Editing a minibinder against the UPF0102 protein KDI43_07325

A tyrosine on a strand of the target stood at the centre of this site, offering a ring to pack against and a backbone open to hydrogen bonds. The target was UPF0102 protein KDI43_07325 from a Gammaproteobacteria bacterium, possibly a single domain of it, and the binder was a helical protein of 70 residues.

Target sequence: MIYPREKGDEAEEQALKHLLAQGMRVVERNFYSHRGEIDLVMLDADSLVFVEVRSRNNGSFGSAAESVTWKKQLRVVQAAKHFLQVRTQWANYPCRFDVIAITGKQGEKVDWIKDAFQPIH

Starting binder: DIKKEAAKWMKKTEKLLKKKPDNSLAKQLLNYQENFKISLDNPKIFVTEEEIEDFREEMPKAFKKAEKQQ

Here is the predicted structure of the unmutated complex.
């Protein structure tokens, strides 16, 4: 299913800036496929990290990890599996899924949840 | 021939990006089309008949939407 999306680039840029400051490297941004999308693919030492970026106007949701719906988690996991099939150079890397929530117009609050969810087997 | 169809859509989308380099929807579509073609060319990736028909049905609609973007 083809779903072009209109996502705010500002939250993604702020998340990327935060992750780079932590010493991570960019592998790929904005992966789009017939099996889902991934906002950021990063490398943290020897681990491939699939990052879901969330943007909030306020803190009305609970924690950043709790704001990622079950359906969205499944879509991100599916997209990550497909990413590894299409980008075979990364196929044997250990992987994790992180969530970054950006709150505020200037991204003044960054909530980074490492290993926020796991694949279902 | 779905591979030729995907290549034709890529050419159309590249042409749109030449006219409108900042068209975010067209950039998304080209990335989608590239990854779809990689999947079609990889024998370890089984692209289902349903996925092929979804591409055929939805790509004209998505391209039309991208053409309307300023």
């Amino acid at each position: 299913m083809i779903y072009p999306r209109e996502k705010g680039d500002e939250a993604e840029e702020q998340a990327l800036k935060h992750l780079l400051a932590q010493g991570m490297r960019v592998v790929e941004r904005n992966f789009y496929s017939h099996r889902g999308e991934i906002d950021l693919v990063m490398l943290d030492a020897d681990s491939l990290v699939f990052v879901e970026v969330r943007s909030r106007n306020n803190g009305s949701f609970g924690s950043a990890a709790e704001s990622v719906t079950w359906k969205k988690q499944l879509r991100v996991v599916q997209a990550a599996k497909h990413f590894l099939q299409v980008r075979t150079q990364w196929a044997n890397y250990p992987c994790r899924f992180d969530v970054i929530a950006i709150t505020g117009k200037q991204g003044e609050k960054v909530d980074w949840i490492k290993d926020a969810f796991q694949p279902i087997h | 021939d779905i591979k030729k169809e995907a290549a034709k859509w890529m050419k159309k989308t590249e042409k749109l990006l030449k006219k409108k380099p900042d068209n975010s929807l067209a950039k998304q579509l080209l990335n989608y089309q590239e990854n779809f073609k990689i999947s079609l060319d990889n024998p370890k990736i089984f692209v289902t008949e349903e996925e092929i028909e979804d591409f055929r049905e939805e790509m004209p609609k998505a391209f039309k939407k991208a053409e309307k973007q300023q």

All structures were computed, and every verdict on binding was a prediction from a modelled interface, not a measurement. Each candidate was made from, and compared with, the best design so far, called the template. Residues belong to the binder unless marked as the target's.

1. The first candidate combined p.Gln28Tyr, p.Tyr32Val and p.Asn35Asp in helix 2. Gln28 had rested on target Pro4 and Tyr32, and the binder's own Tyr32 on target Met1, Ser33 and His34. Asn35 had touched target Phe31 and hydrogen-bonded to target Arg87 and the backbone of target Tyr32. Together, the edits were predicted to hurt binding badly. No reliable pose emerged, perhaps because valine filled less space and aspartate lacked asparagine's side-chain hydrogen-bond donor.

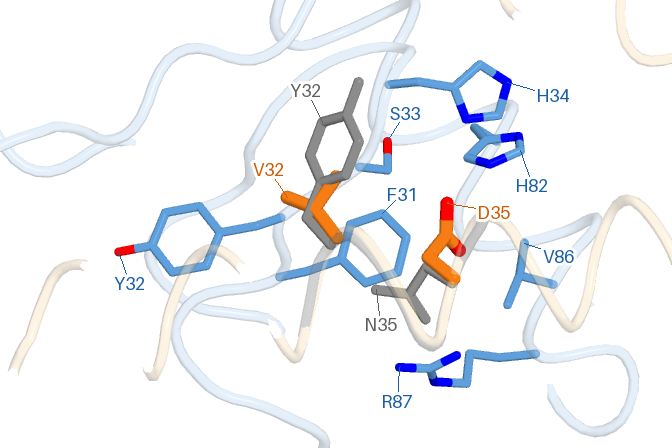
Edits p.Asn35Asp and p.Tyr32Val on the template's pose near target Tyr32, His34 and Arg87, with old side chains gray, new ones orange and target residues blue. These views use one predicted model apiece and draw its polar contacts as dashes; the text counts only contacts that most of the models share.

2. Next came p.Val47Ala, p.Glu58Asp and p.Lys65Arg. Val47 had grazed target Arg35, Glu58 had grazed target Met1, and Lys65 had no lasting partner. The variant showed much poorer predicted binding. It could not be placed reliably, which such faint contacts did not explain.

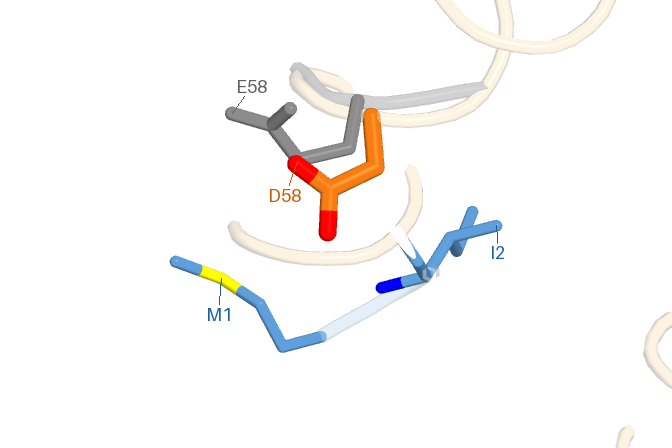
Edit p.Glu58Asp on the template's pose, beside target Met1 and Ile2.

3. This candidate carried p.Leu29Asn, p.Phe55Leu and p.Glu58Leu. Of the old residues, only Glu58 had even brushed the target, at Met1. In the modelling, the set appeared to compromise binding. The pose was uncertain; replacing Leu29 and Phe55 may have disturbed packing between the binder's helices.

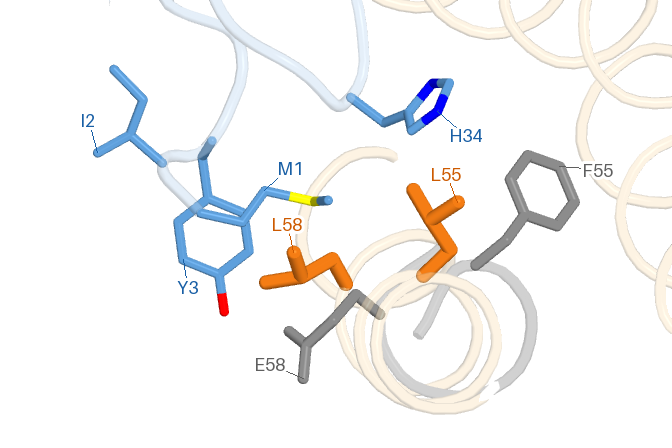
Edits p.Glu58Leu and p.Phe55Leu with target Met1, Ile2, Tyr3 and His34.

4. The single edit p.Tyr32Phe removed the hydroxyl from the ring lying against target Met1, Ser33 and His34. Applied to this template, it was predicted to be highly detrimental. No dependable pose resulted, and the hydroxyl had no identified hydrogen bond to account for the loss.

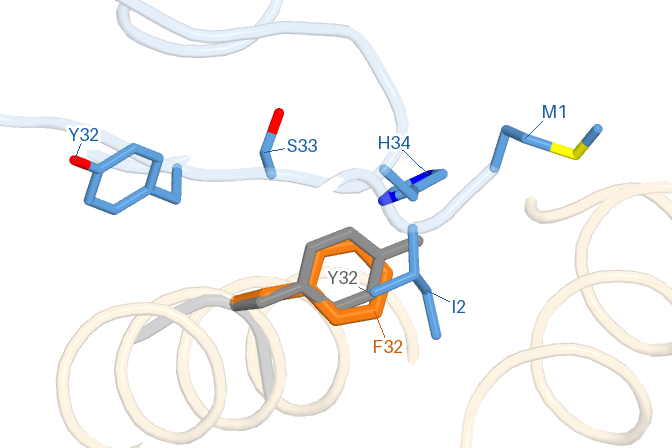
Edit p.Tyr32Phe on the template's pose, near target Ile2, Ser33 and His34.

5. Here p.Tyr32Phe was joined by p.Leu29Glu and p.Lys65Asn, both at positions without lasting target contact. Placed in the template, the trio shifted predicted binding unfavorably. The pose again remained unresolved, leaving the cause unclear.

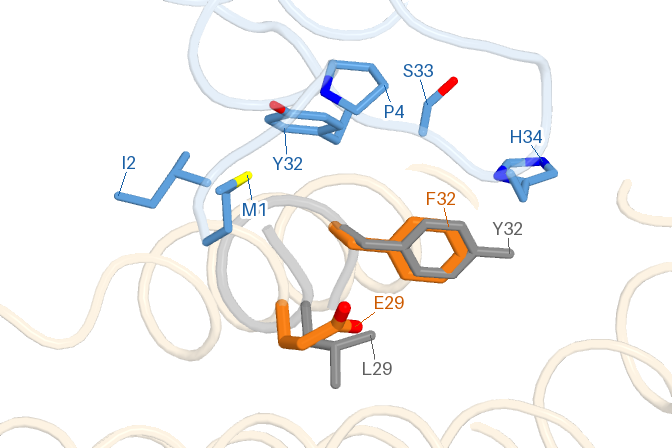
Edits p.Tyr32Phe and p.Leu29Glu near target Ile2, Pro4 and His34.

6. Another candidate grouped p.Tyr32Phe with p.Lys3Leu and p.Glu58Lys. Lys3 in helix 1 had no target partner, while Glu58 in helix 3 had only skimmed target Met1. Predicted binding was far stronger than in the template, and all three edits were carried forward. Phe32 now lay against target Ile2, Tyr32, Ser33 and His34, and Lys58 against target Tyr3; Leu3 made no contact. Leu25 reached target Arg5, Leu29 met target Pro4, and Lys65 hydrogen-bonded to that proline's backbone. The target's N-terminal loop seemed better seated, but since p.Tyr32Phe alone had fared poorly, the credit belonged to the combination.

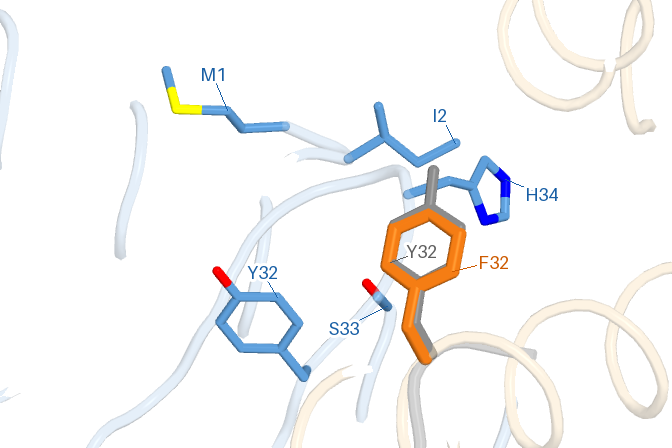
Edit p.Tyr32Phe with target Ile2, Tyr32, Ser33 and His34.

7. The next edits were p.Gln28Trp, p.Ile45Gln and p.Gln69His. Gln28 had packed against target Tyr32 and hydrogen-bonded to the backbone of target Arg5. Ile45 had leaned on target His82 and Gln85, and Gln69 had grazed target Glu6. The set was predicted to hurt binding severely. No trustworthy pose was found; tryptophan may have been unable to reproduce glutamine's hydrogen bond, and Gln45 offered less nonpolar surface.

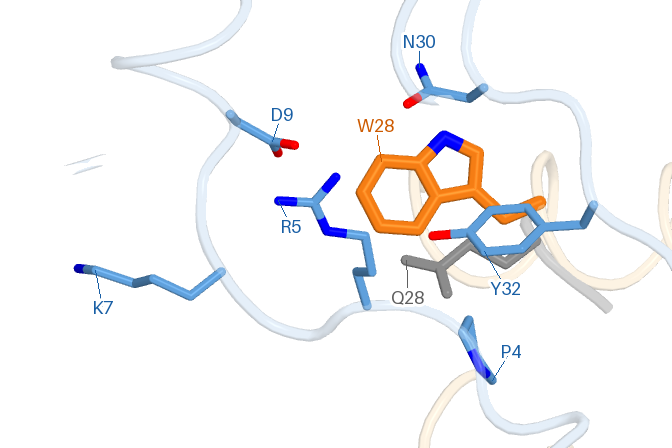
Edit p.Gln28Trp among target Pro4, Arg5 and Tyr32.

8. Then p.Asn35Gly, p.Glu51Asp and p.Asp54Gly were tried. Asn35 had linked target Tyr32 and Arg87, Glu51 had touched target His34 and formed a salt bridge with target Arg35, and Asp54 had brushed target Ile2. This variant showed far poorer computed binding. Its placement was uncertain. Glycines could have loosened both helices while removing Asn35's hydrogen bonds, and aspartate may have fallen short of the arginine.

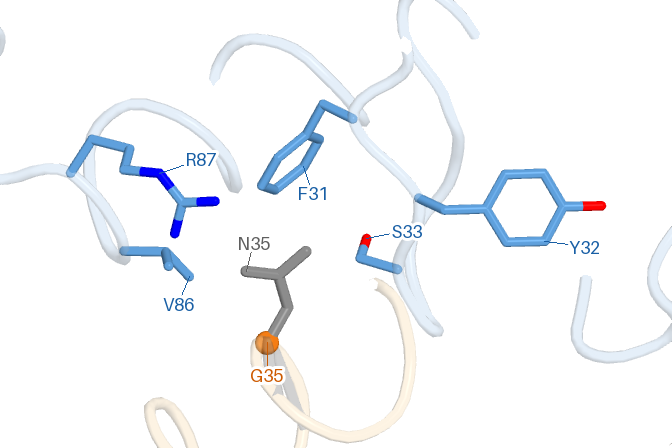
Edit p.Asn35Gly on the template's pose, facing target Phe31, Tyr32 and Arg87.

9. Edits p.Leu25Val, p.Phe32Met and p.Asn35Leu all fell on the contact face of helix 2. Leu25 had covered target Pro4 and Arg5, while Phe32 and Asn35 had met the strand around target Tyr32. In the prediction, they appeared to compromise binding heavily. No convincing pose remained, plausibly because leucine lacked Asn35's polar amide and methionine lacked a flat ring.

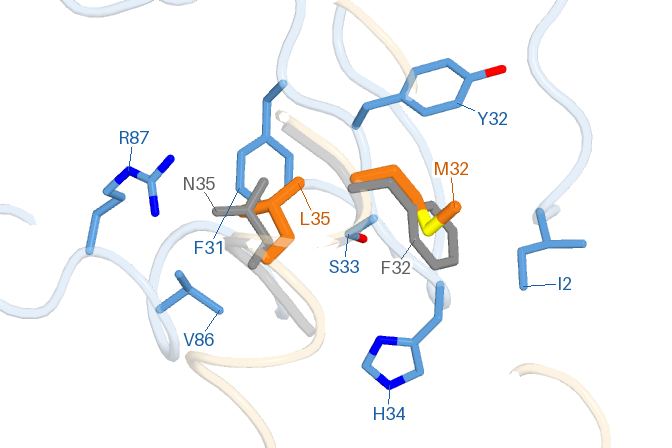
Edits p.Asn35Leu and p.Phe32Met on the template's pose, near target Tyr32, His34 and Arg87.

10. This candidate combined p.Ala6Val, p.Gln33Val and p.Phe46Asp. Only Phe46, in a loop, had engaged the target, through a backbone hydrogen bond to its Arg35. The set was predicted to be beneficial and became the template. Asp46 kept that bond, and neither valine touched the target. Gln69 gained a hydrogen bond to target Glu6, while Lys65 lost its bond to target Pro4. A negative charge near the arginine may have helped, but the contacts offered no clear explanation.

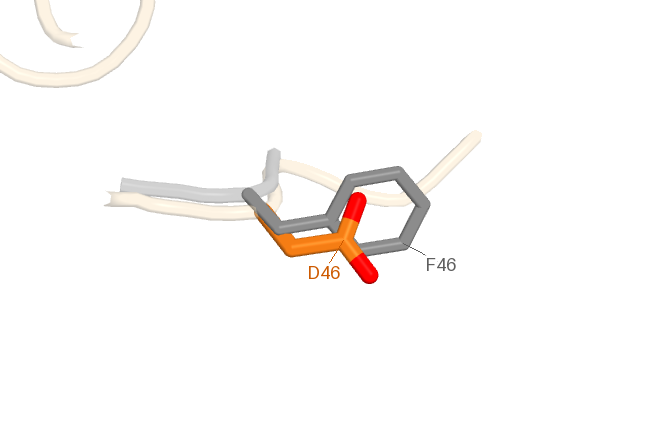
Edit p.Phe46Asp, with no target residue near enough to be drawn.

11. Edit p.Ser24Lys lengthened a helix 2 residue that had just brushed target Glu6. Placed in the template, it left predicted binding about where it was and was not retained. Lys24 did form a salt bridge with target Asp9, but exposed charge pairs often repay little more than the cost of shedding water and ordering a flexible chain.

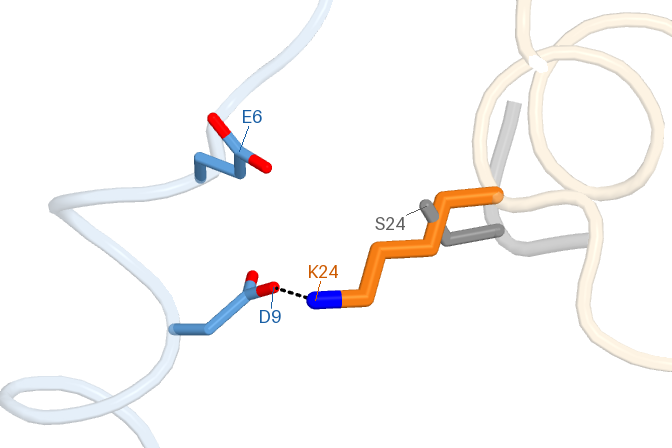
Edit p.Ser24Lys with target Glu6 and Asp9.

12. Edit p.Lys65Ile replaced a helix 3 lysine that no longer had a lasting target contact. Modelled binding was stronger than in the template, and the edit was kept. Ile65 settled against target Tyr3 and Pro4, while Phe32, Phe55 and Lys58 picked up contact with target Ile2. A compact nonpolar side chain probably suited those two rings and steadied the loop against helix 3.

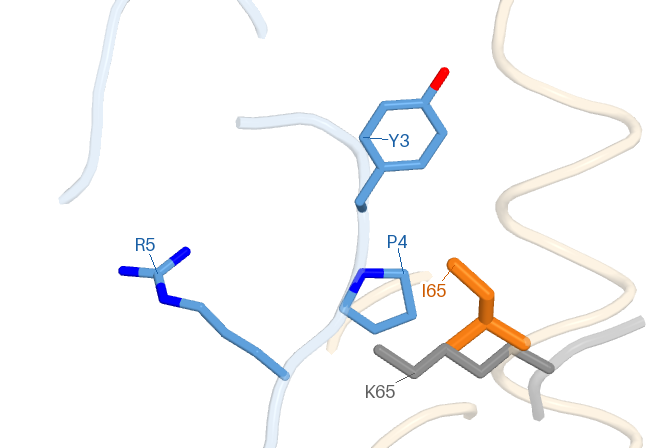
Edit p.Lys65Ile with target Tyr3, Pro4 and Arg5.

13. Edit p.Gln28Ile changed the residue that lay against target Pro4 and Tyr32 and hydrogen-bonded to the backbone of target Arg5. It was predicted to hurt binding greatly. Ile28 retained only the tyrosine contact. Leu25 also lost target Glu6, and Phe55 and Lys58 lost target Ile2, suggesting that glutamine's reach and amide had helped position the whole loop.

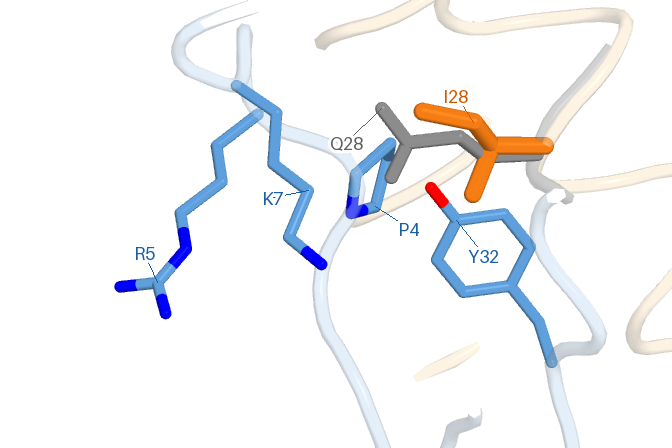
Edit p.Gln28Ile with target Pro4, Arg5 and Tyr32.

14. Next were p.Gln28Met, p.Phe32Met and p.Val47Arg. Gln28 and Phe32 had both contacted the target's N-terminal loop and its Tyr32, while Val47 had skimmed target His34 and Arg35. The variant showed much poorer predicted binding. No reliable pose formed; the lost amide, the lost ring or repulsion between the arginines could each have contributed.

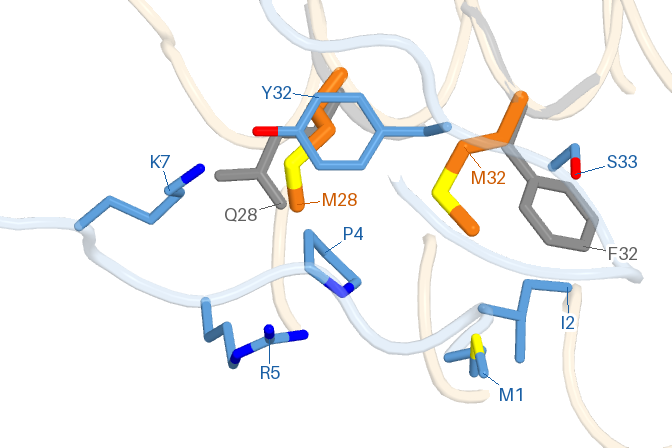
Edits p.Phe32Met and p.Gln28Met on the template's pose, near target Ile2, Pro4, Arg5 and Tyr32.

15. Edit p.Ser24Asn altered a residue that now had no persistent target contact. In the modelling, it appeared to compromise binding. Asn24 found no partner either, so the contacts did not explain the decline.

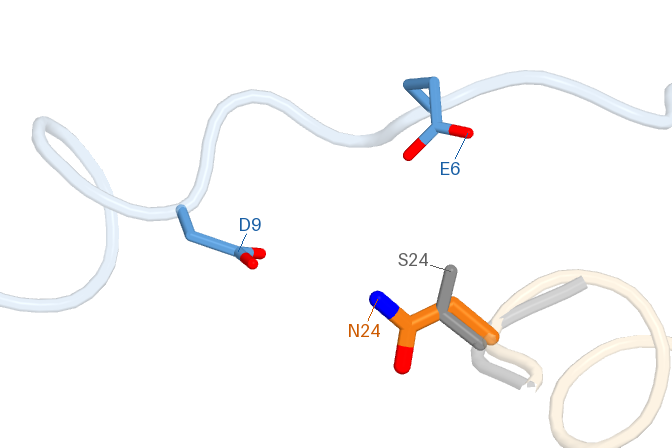
Edit p.Ser24Asn with target Glu6 and Asp9.

16. Edits p.Gln28Met, p.Glu51Arg and p.Phe55Tyr changed residues that had, respectively, hydrogen-bonded to the backbone of target Arg5, paired with target Arg35 and packed against target Ile2. Together they were predicted to be strongly detrimental. The pose was unresolved; the missing amide and a positive charge facing target Arg35 were plausible causes.

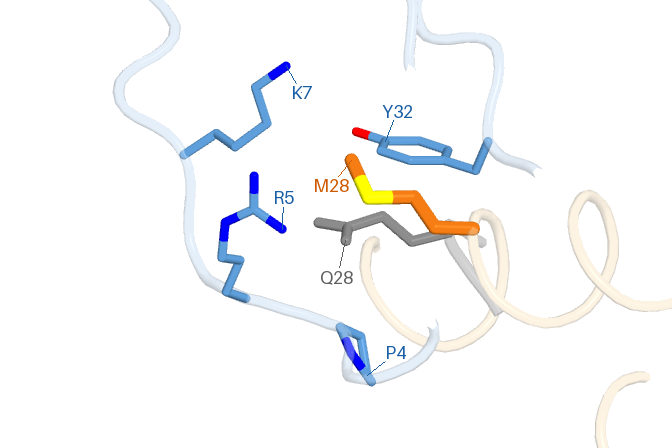
Edit p.Gln28Met on the template's pose, near target Pro4, Arg5 and Tyr32.

The best design overall was candidate 12, carrying p.Lys3Leu, p.Ala6Val, p.Tyr32Phe, p.Gln33Val, p.Phe46Asp, p.Glu58Lys and p.Lys65Ile. Its interface was modelled with confidence, and its predicted binding far exceeded that of the starting binder.

Final binder: DILKEVAKWMKKTEKLLKKKPDNSLAKQLLNFVENFKISLDNPKIDVTEEEIEDFREKMPKAFKIAEKQQ

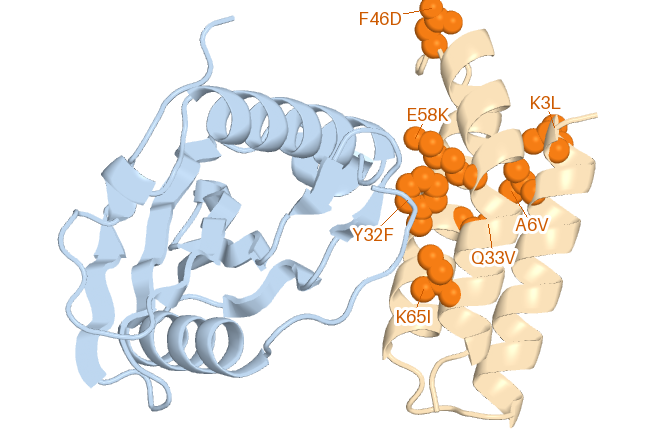
The final complex, with the target pale blue, the binder pale orange and side chains differing from the start as orange spheres.

For this target, the predictions favored a helix 2 that combined amides with nonpolar packing. Gln28 held the backbone of target Arg5, Asn31 and Asn35 held that of target Tyr32, and Asn35 also reached target Arg87. Phe32 and Phe36 lay against target His34, although Phe32 was favored only alongside other edits. Ile38, Ser39 and Ile45 met the target helix bearing His82, Gln85 and Val86, while acidic Glu51 and the backbone of residue 46 engaged target Arg35.

The predictions also favored covering target Ile2, Tyr3 and Pro4 with nonpolar surface from Leu25 and helix 3, including Phe55, the long chain of Lys58 and, most clearly, Ile65. An added salt bridge at position 24 brought no predicted gain, and asparagine there was unfavorable. Removing the amide at 28 was the clearest thing to avoid. On the weaker evidence of combined edits, the predictions also disfavored replacing Asn35, losing the ring at 32, and shortening or reversing the charge of Glu51.